# A nanobody against a Deinococcus CopG family regulator

A helical glutamate is the landmark of this site on the CopG family transcriptional regulator from Deinococcus. It lies beside a stretch of nonpolar side chains, and the starting nanobody meets it with both backbone and side-chain atoms. All structures here are computed, and every verdict on binding is a prediction drawn from the modeled interface, not a measurement.

Target sequence: MTQVKFGRHLHEKPPFEINDLTFSGLPLSLAEERRLATSGEGETEADLMNAVLDALAEVLNARAQGRHVDAGWLTENLAPADVEGILDYLRTGTAS

Starting nanobody: EVQLVESGGGLVQAGGSLRLSCVASGITVHINPLAWYRQPPGNERDWVATIKLFTTEYADSVKGRFTVSRDNAKNTLYLQMNSLEPEDTATYYCWDRINNIWGQGTLVTVSS

Predicted complex (target, then binder):
Amino acid sequence: MTQVKFGRHLHEKPPFEINDLTFSGLPLSLAEERRLATSGEGETEADLMNAVLDALAEVLNARAQGRHVDAGWLTENLAPADVEGILDYLRTGTAS
Amino acid sequence: EVQLVESGGGLVQAGGSLRLSCVASGITVHINPLAWYRQPPGNERDWVATIKLFTTEYADSVKGRFTVSRDNAKNTLYLQMNSLEPEDTATYYCWDRINNIWGQGTLVTVSS
């Protein structure tokens, strides 16, 4: 093959689960990264996490193979390390 | 627009300590993976540390001596540098990988 192709779908990872819900492994888009980047601006520590979880819910719902989630559900079903782990999983090409 | 502004550099004797600051605007330091790099005189930029939401990683040369932290209320990233050595002399930069934005840098000089 001599053609060069681009697109996030070429880097899609296996689907993953949060409890009984399945999400595609489509990497974060630049738009999604920017949405995450501005989440929680100017908030206290507790409000920062809720803002992060709102943004994460949007990202997850774009990948949902079943029901959608919200920040409340994520609060009850994710440990703090899971938030970072999901973001790391969806980031293309990041080693560190 | 995203901006990063470093400060706190200066002259310090070997064995001393210094704390650098990186004030961010246009992003939050809470969730964005940010990094410290340094450029020794006449050399390439070297990775120093990365801070993510819950984890930090350090270059082997600074482990145990440098600590990255942040103050979310001030939207500021810090680099605490202890037990400084002359090899730590460099211009220190903070970096936002997602937006590919660098600060202007702050010079740290460690004298023997």

Numbering is sequential along each chain, without an antibody scheme. The glutamate is target E84, contacted by K52, F54 and T55 of the binder's CDR2. CDR1 lies across target A37, L48 and V52, while CDR3 reaches target E33 and R91. Each variant is compared with the parent sequence, the best design up to that point.

## CDR2 and the nonpolar patch

The first variant combines L53→S and F54→L, and it ranks lower. In the parent, L53 rests against target V83, and F54 covers target M49, P80 and E84. The variant cannot be placed with confidence. Lost nonpolar surface is a plausible cause, but the two changes cannot be separated.

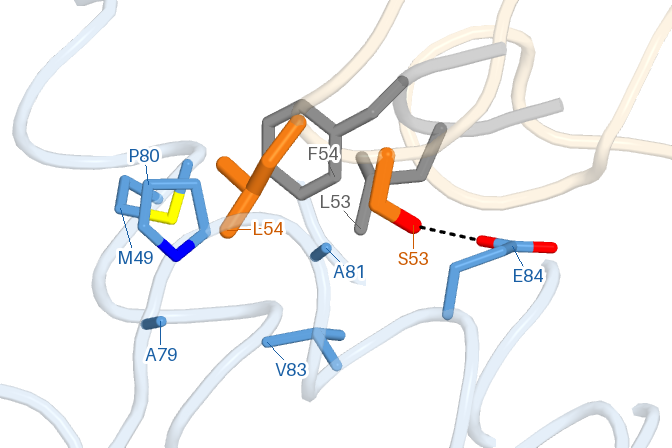
L53→S and F54→L near target M49, P80, V83 and E84, with old side chains in gray, new ones in orange and target residues in blue. Only one of the repeated predictions is pictured each time, with dashes for its possible hydrogen bonds; some don't hold up in repeat predictions, and the text doesn't count them.

H30→Y ranks far higher. The histidine touches only target L48, whereas tyrosine spreads over target E45, L48, M49 and V52 and hydrogen-bonds to E45. A larger ring with a polar tip seems well suited to a greasy patch edged by a carboxylate. Nearby, binder T28 and I31 lose some contacts, I31 gains target A37, and binder L53 adds a backbone hydrogen bond to target E84. Y30 joins the parent sequence.

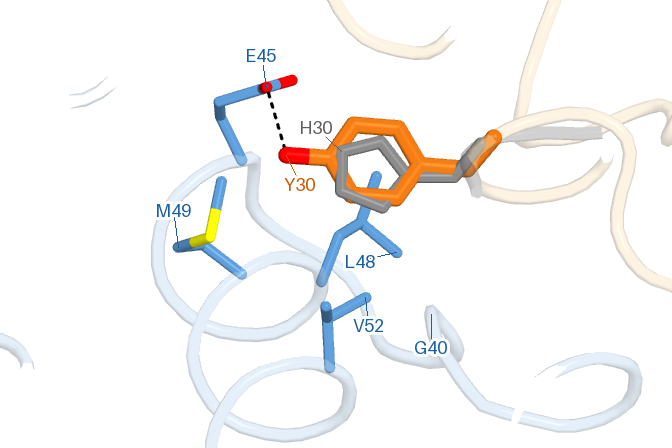
H30→Y with target E45, L48, M49 and V52.

Together, I27→E and L53→V are predicted to be very harmful. Binder I27 only grazes target A37, while L53 engages target V83 and E84. No reliable binding geometry emerges. The added charge near an acidic surface could be responsible, as could the shorter side chain at 53.

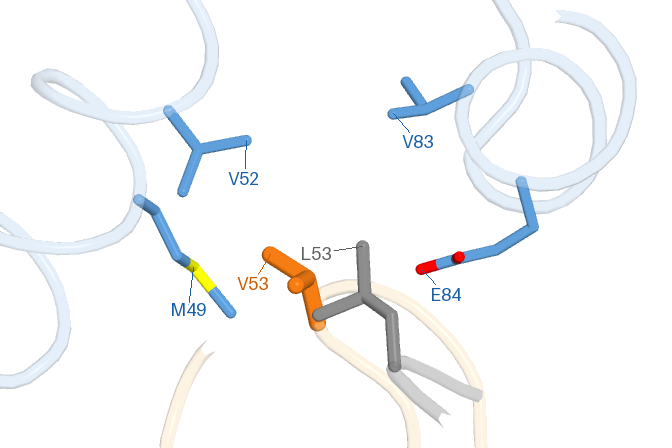
L53→V near target M49, V52, V83 and E84.

## CDR1 along the target's A37 helix

G26→D is predicted to be harmless, ranking about level with the parent. The glycine brushes target T38, and the aspartate instead makes a backbone hydrogen bond with target R34. That brings no evident benefit, so G26 stays.

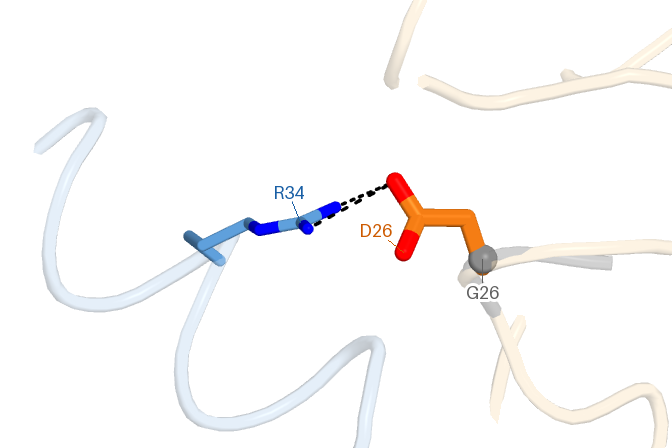
G26→D beside target R34.

Pairing G26→N with N32→I ranks much lower. Binder N32 lies against target A37 and hydrogen-bonds to its backbone, which an isoleucine side chain cannot do. Since position 26 accepts aspartate, suspicion leans toward 32, but the model gives no dependable complex in which to check.

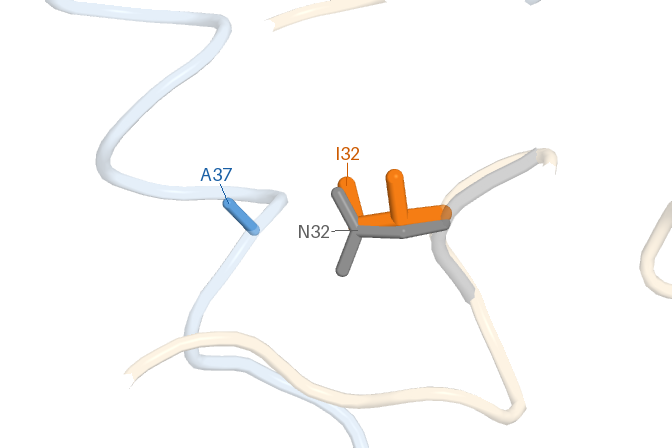
N32→I by target A37, with the variant superimposed on the parent's pose.

## Around target V83 and E84

On its own, L53→G is predicted to be strongly harmful. It removes the side chain that meets target V83 and probably loosens the backbone that bonds to target E84. The placement becomes uncertain, as with serine and valine here, suggesting that leucine's reach matters.

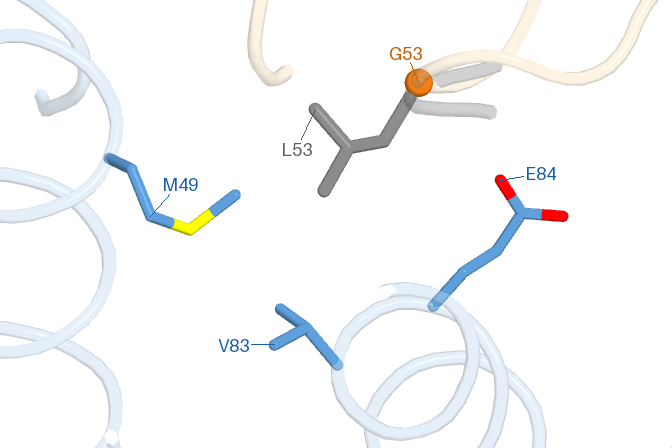
L53→G near target M49, V83 and E84, overlaid on the parent's pose.

F54→Y ranks higher and is carried forward. Tyrosine retains target P80 and E84, including the backbone hydrogen bond, and trades target M49 for A81. Binder L53 now takes up M49. The hydroxyl makes no identified hydrogen bond, so the gain may come from this redistribution of packing.

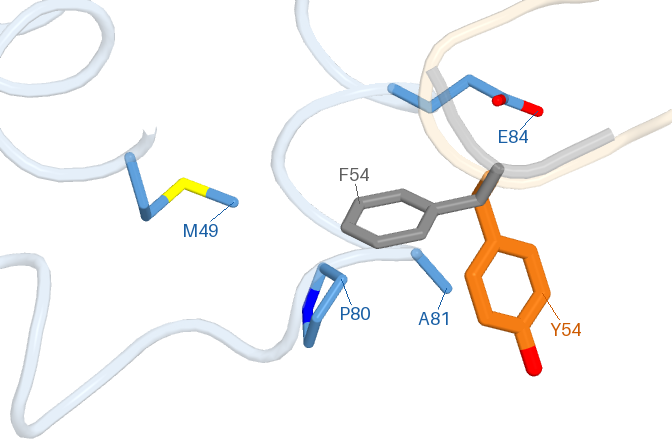
F54→Y among target M49, P80, A81 and E84.

## The target's S39 loop and the E84 helix

With T28→A, the design ranks lower. Both residues make a main-chain hydrogen bond with target A37, but only threonine also contacts target T38 and E41 and bonds to the backbone of S39. Its small polar side chain appears useful where the helix opens into a loop.

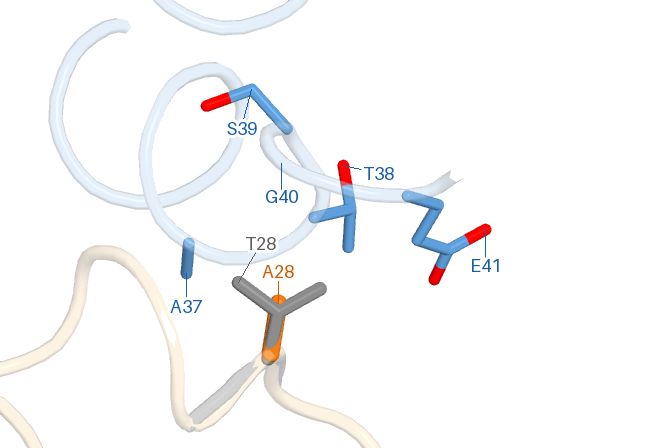
T28→A alongside target A37, T38, S39 and E41.

The combination of N32→Q and Y54→Q is predicted to be helpful, and both enter the parent sequence. Q32 still leans on target A37, though without the asparagine's hydrogen bond. Q54 preserves tyrosine's contacts with target P80, A81 and E84, so an aromatic ring is evidently not required there. Binder Y30 gains target G40, while I31 loses target L87. These contacts do not clearly explain the improvement, and neither change can be credited alone.

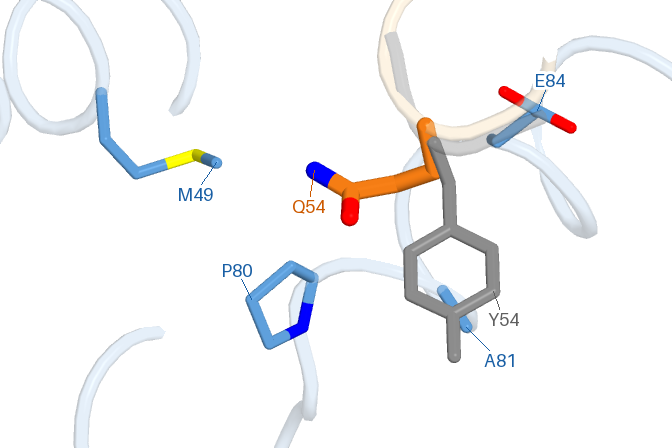
Y54→Q near target M49, P80, A81 and E84.

T28→I with R97→P ranks far lower. Isoleucine keeps target A37 and T38 but, like alanine, loses the hydrogen bond to target S39. Proline gives up the arginine's faint touch on target A95, and binder Y30 slips off target G40. The missing hydroxyl and a constrained CDR3 backbone could both contribute.

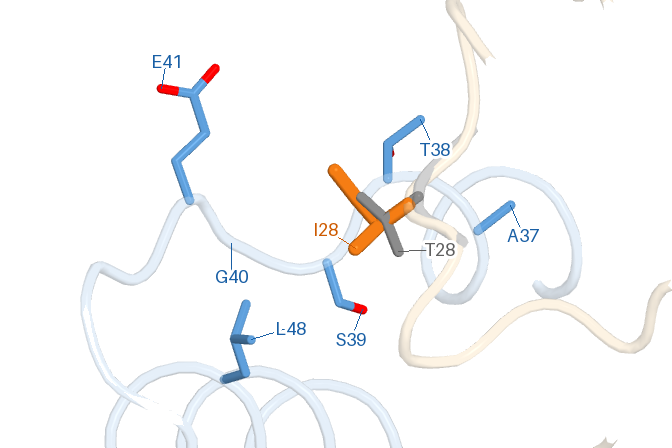
T28→I next to target A37, T38 and S39.

Introducing Q32→F and T55→Y is predicted to be very harmful. Binder Q32 sits on target A37, and T55 holds target E84 through backbone and side-chain hydrogen bonds. The variant has no well-defined position on the target. Either ring may be too bulky for these close approaches.

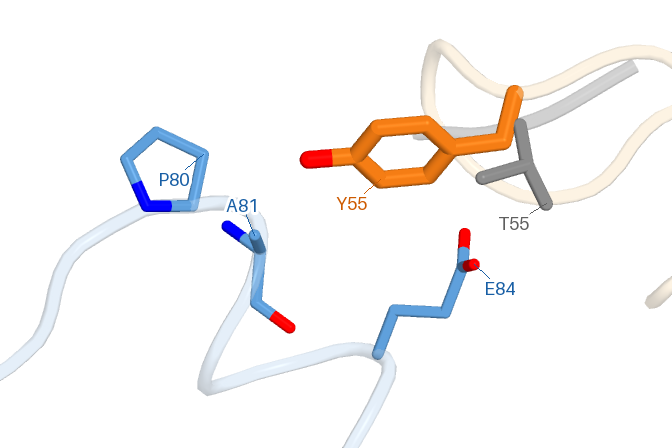
T55→Y near target P80, A81 and E84, with the variant placed on the parent's pose.

## Binder position 30 and the rim near target R91

A variant carrying Y30→R and R97→L ranks much lower. Arginine might in principle pair with target E45, but it replaces the ring covering target L48, M49 and V52, and no trustworthy complex results. Binder R97 only skims target A95, making position 30 the likelier cause, though this is not isolated.

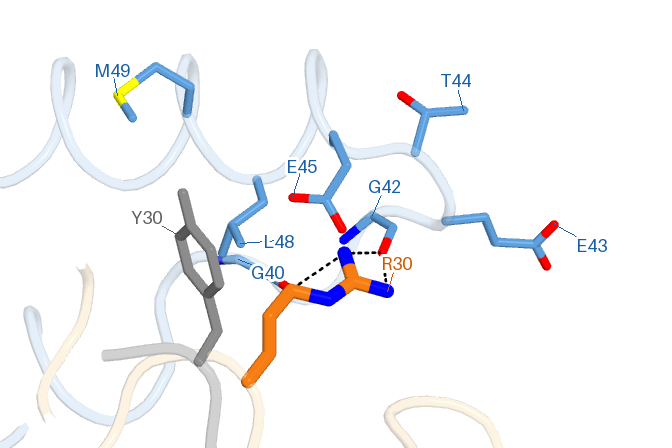
Y30→R near target G40, E45, L48 and M49.

R97→F alone is predicted to be harmless, with essentially no change in rank. The slight contact with target A95 disappears and nothing persistent replaces it. The positive charge thus seems dispensable, but the parent keeps R97.

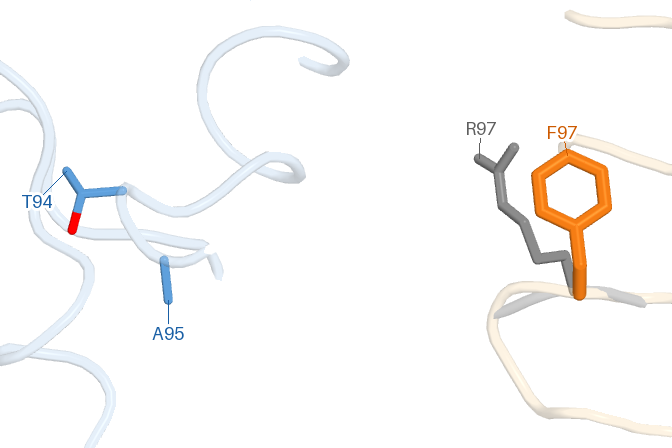
R97→F near target T94 and A95.

Combining P33→I with R97→E ranks lower. Old and new residues alike make only glancing contact, position 33 with target R91 and position 97 with target A95. Binder Q32 loses target A37, which may reflect a shift in CDR1 once its proline is gone.

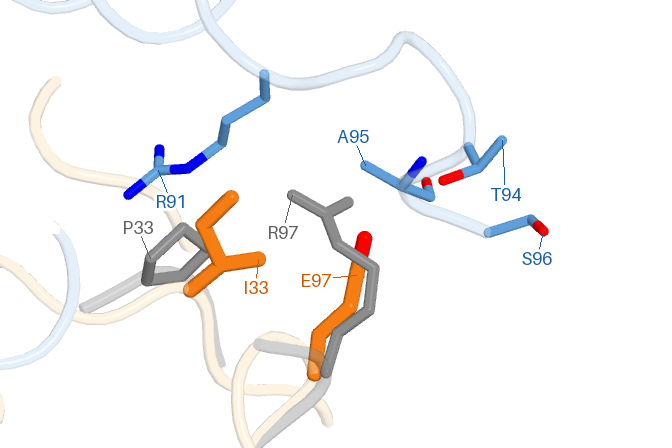
P33→I and R97→E near target R91, T94 and A95.

P33→Y plus E57→S is predicted to be strongly harmful. Binder P33 hardly meets target R91, and E57 has no lasting target contact, yet the variant cannot be positioned reliably. Direct contacts do not account for this.

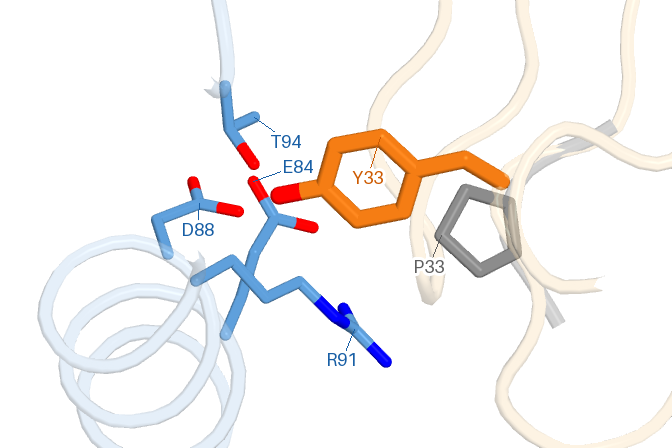
P33→Y near target D88 and R91, superimposed on the parent's pose.

The design ranks far lower with Y30→D and I98→L. Aspartate would put a negative charge beside target E45 and leave the nonpolar patch less covered. Leucine alters the branching of a side chain that lies against target E33 and R91. Without a credible modeled complex, the share of each remains unknown.

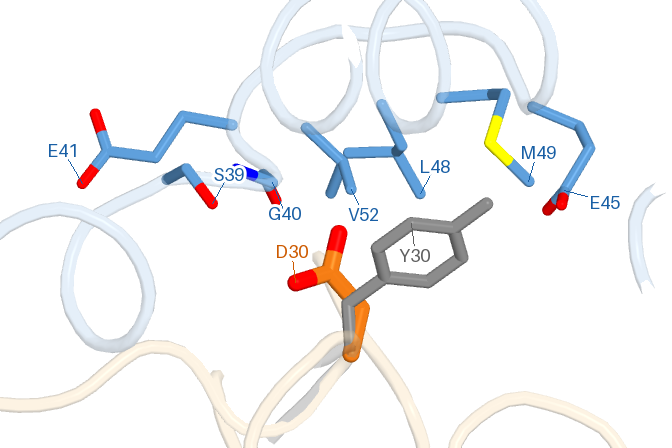
Y30→D near target E45, L48, M49 and V52, overlaid on the parent's pose.

## The loop margins and target D88

P33→A by itself is predicted to be very harmful. Only a marginal contact with target R91 is lost, seemingly too little to explain the drop. Every variant replacing this proline ranks lower, consistent with a role in shaping CDR1.

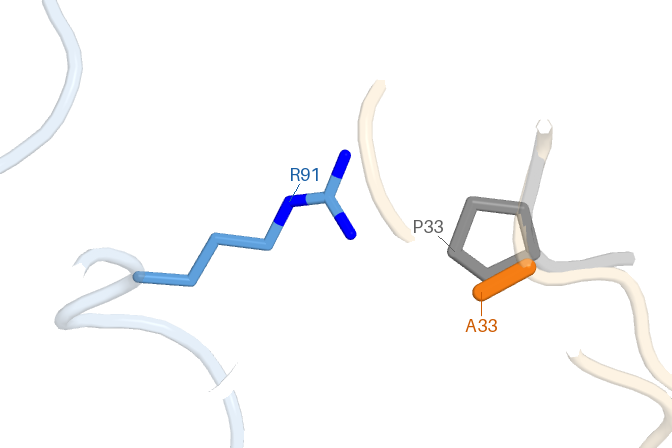
P33→A beside target R91.

E57→D ranks much lower. Neither acid makes steady contact with the target, although binder Y30 loses target G40. The effect may be indirect, and the contacts leave its size unexplained.

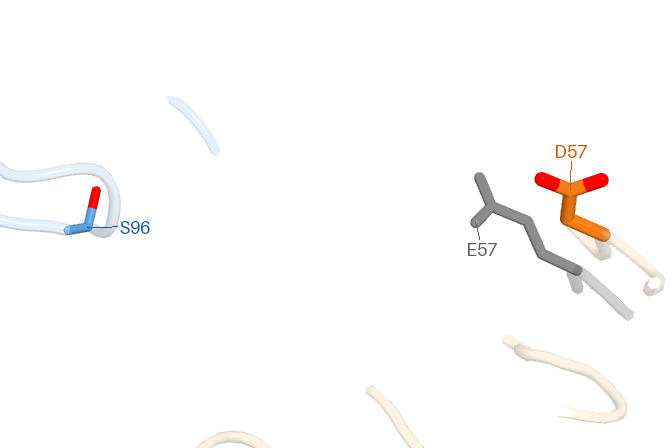
E57→D with target S96.

The change K52→Y is predicted to be strongly harmful. The lysine runs along target E84 and forms a salt bridge with target D88. Tyrosine cannot supply that charge and adds bulk, which probably explains why no convincing placement is found.

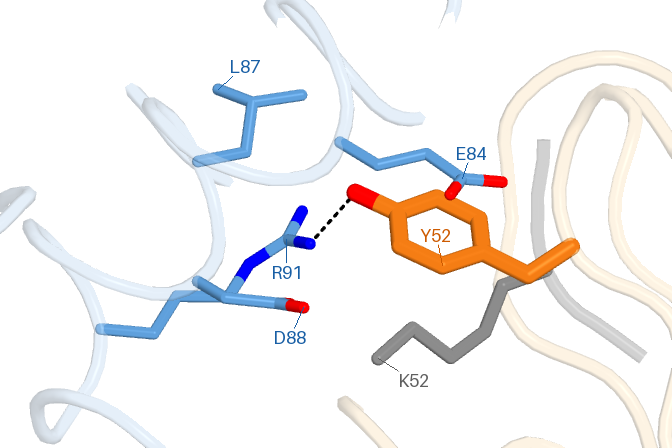
K52→Y near target E84, L87, D88 and R91, with the variant laid over the parent's pose.

## What the target favors

The best design carries H30→Y, N32→Q and F54→Q relative to the start. It ranks far higher than the starting nanobody, and its interface is predicted with confidence.

Final nanobody: EVQLVESGGGLVQAGGSLRLSCVASGITVYIQPLAWYRQPPGNERDWVATIKLQTTEYADSVKGRFTVSRDNAKNTLYLQMNSLEPEDTATYYCWDRINNIWGQGTLVTVSS

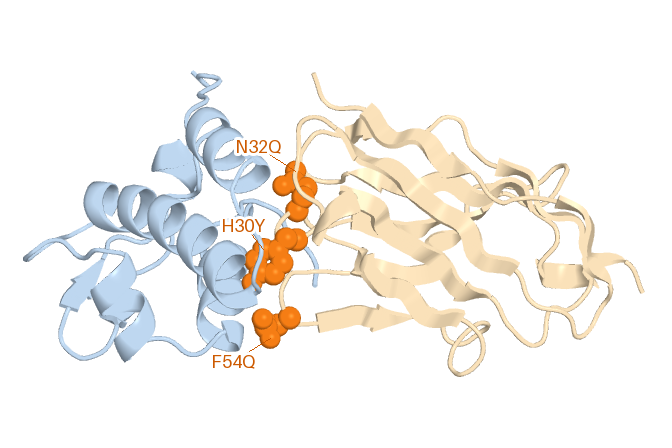
The final complex, with the target in pale blue, the binder in pale orange and side chains that differ from the start as orange spheres.

The predictions favor tyrosine at binder position 30, covering target L48, M49 and V52 while hydrogen-bonding to E45. In CDR2 they favor a positive K52 facing target D88, a full-length leucine at 53 against target M49 and V83, and a compact hydroxyl-bearing T55 at target E84. Position 54 accepts tyrosine or, alongside Q32, glutamine, with its backbone bonded to E84 in both cases.

At the edges, the models prefer threonine at 28 for the target's S39 backbone and an amide at 32 beside target A37. Nonpolar I31 and I98 remain in the interface, though neither is tested alone. Positions 26 and 97 tolerate some substitution without gain.

The predictions argue against shrinking L53, removing the charge at 52 or the hydroxyl at 28, and replacing P33 or E57 despite their scant contact. Charged residues at 30 and large rings at 32 or 55 also look unfavorable, with the caution that this evidence comes only from paired changes.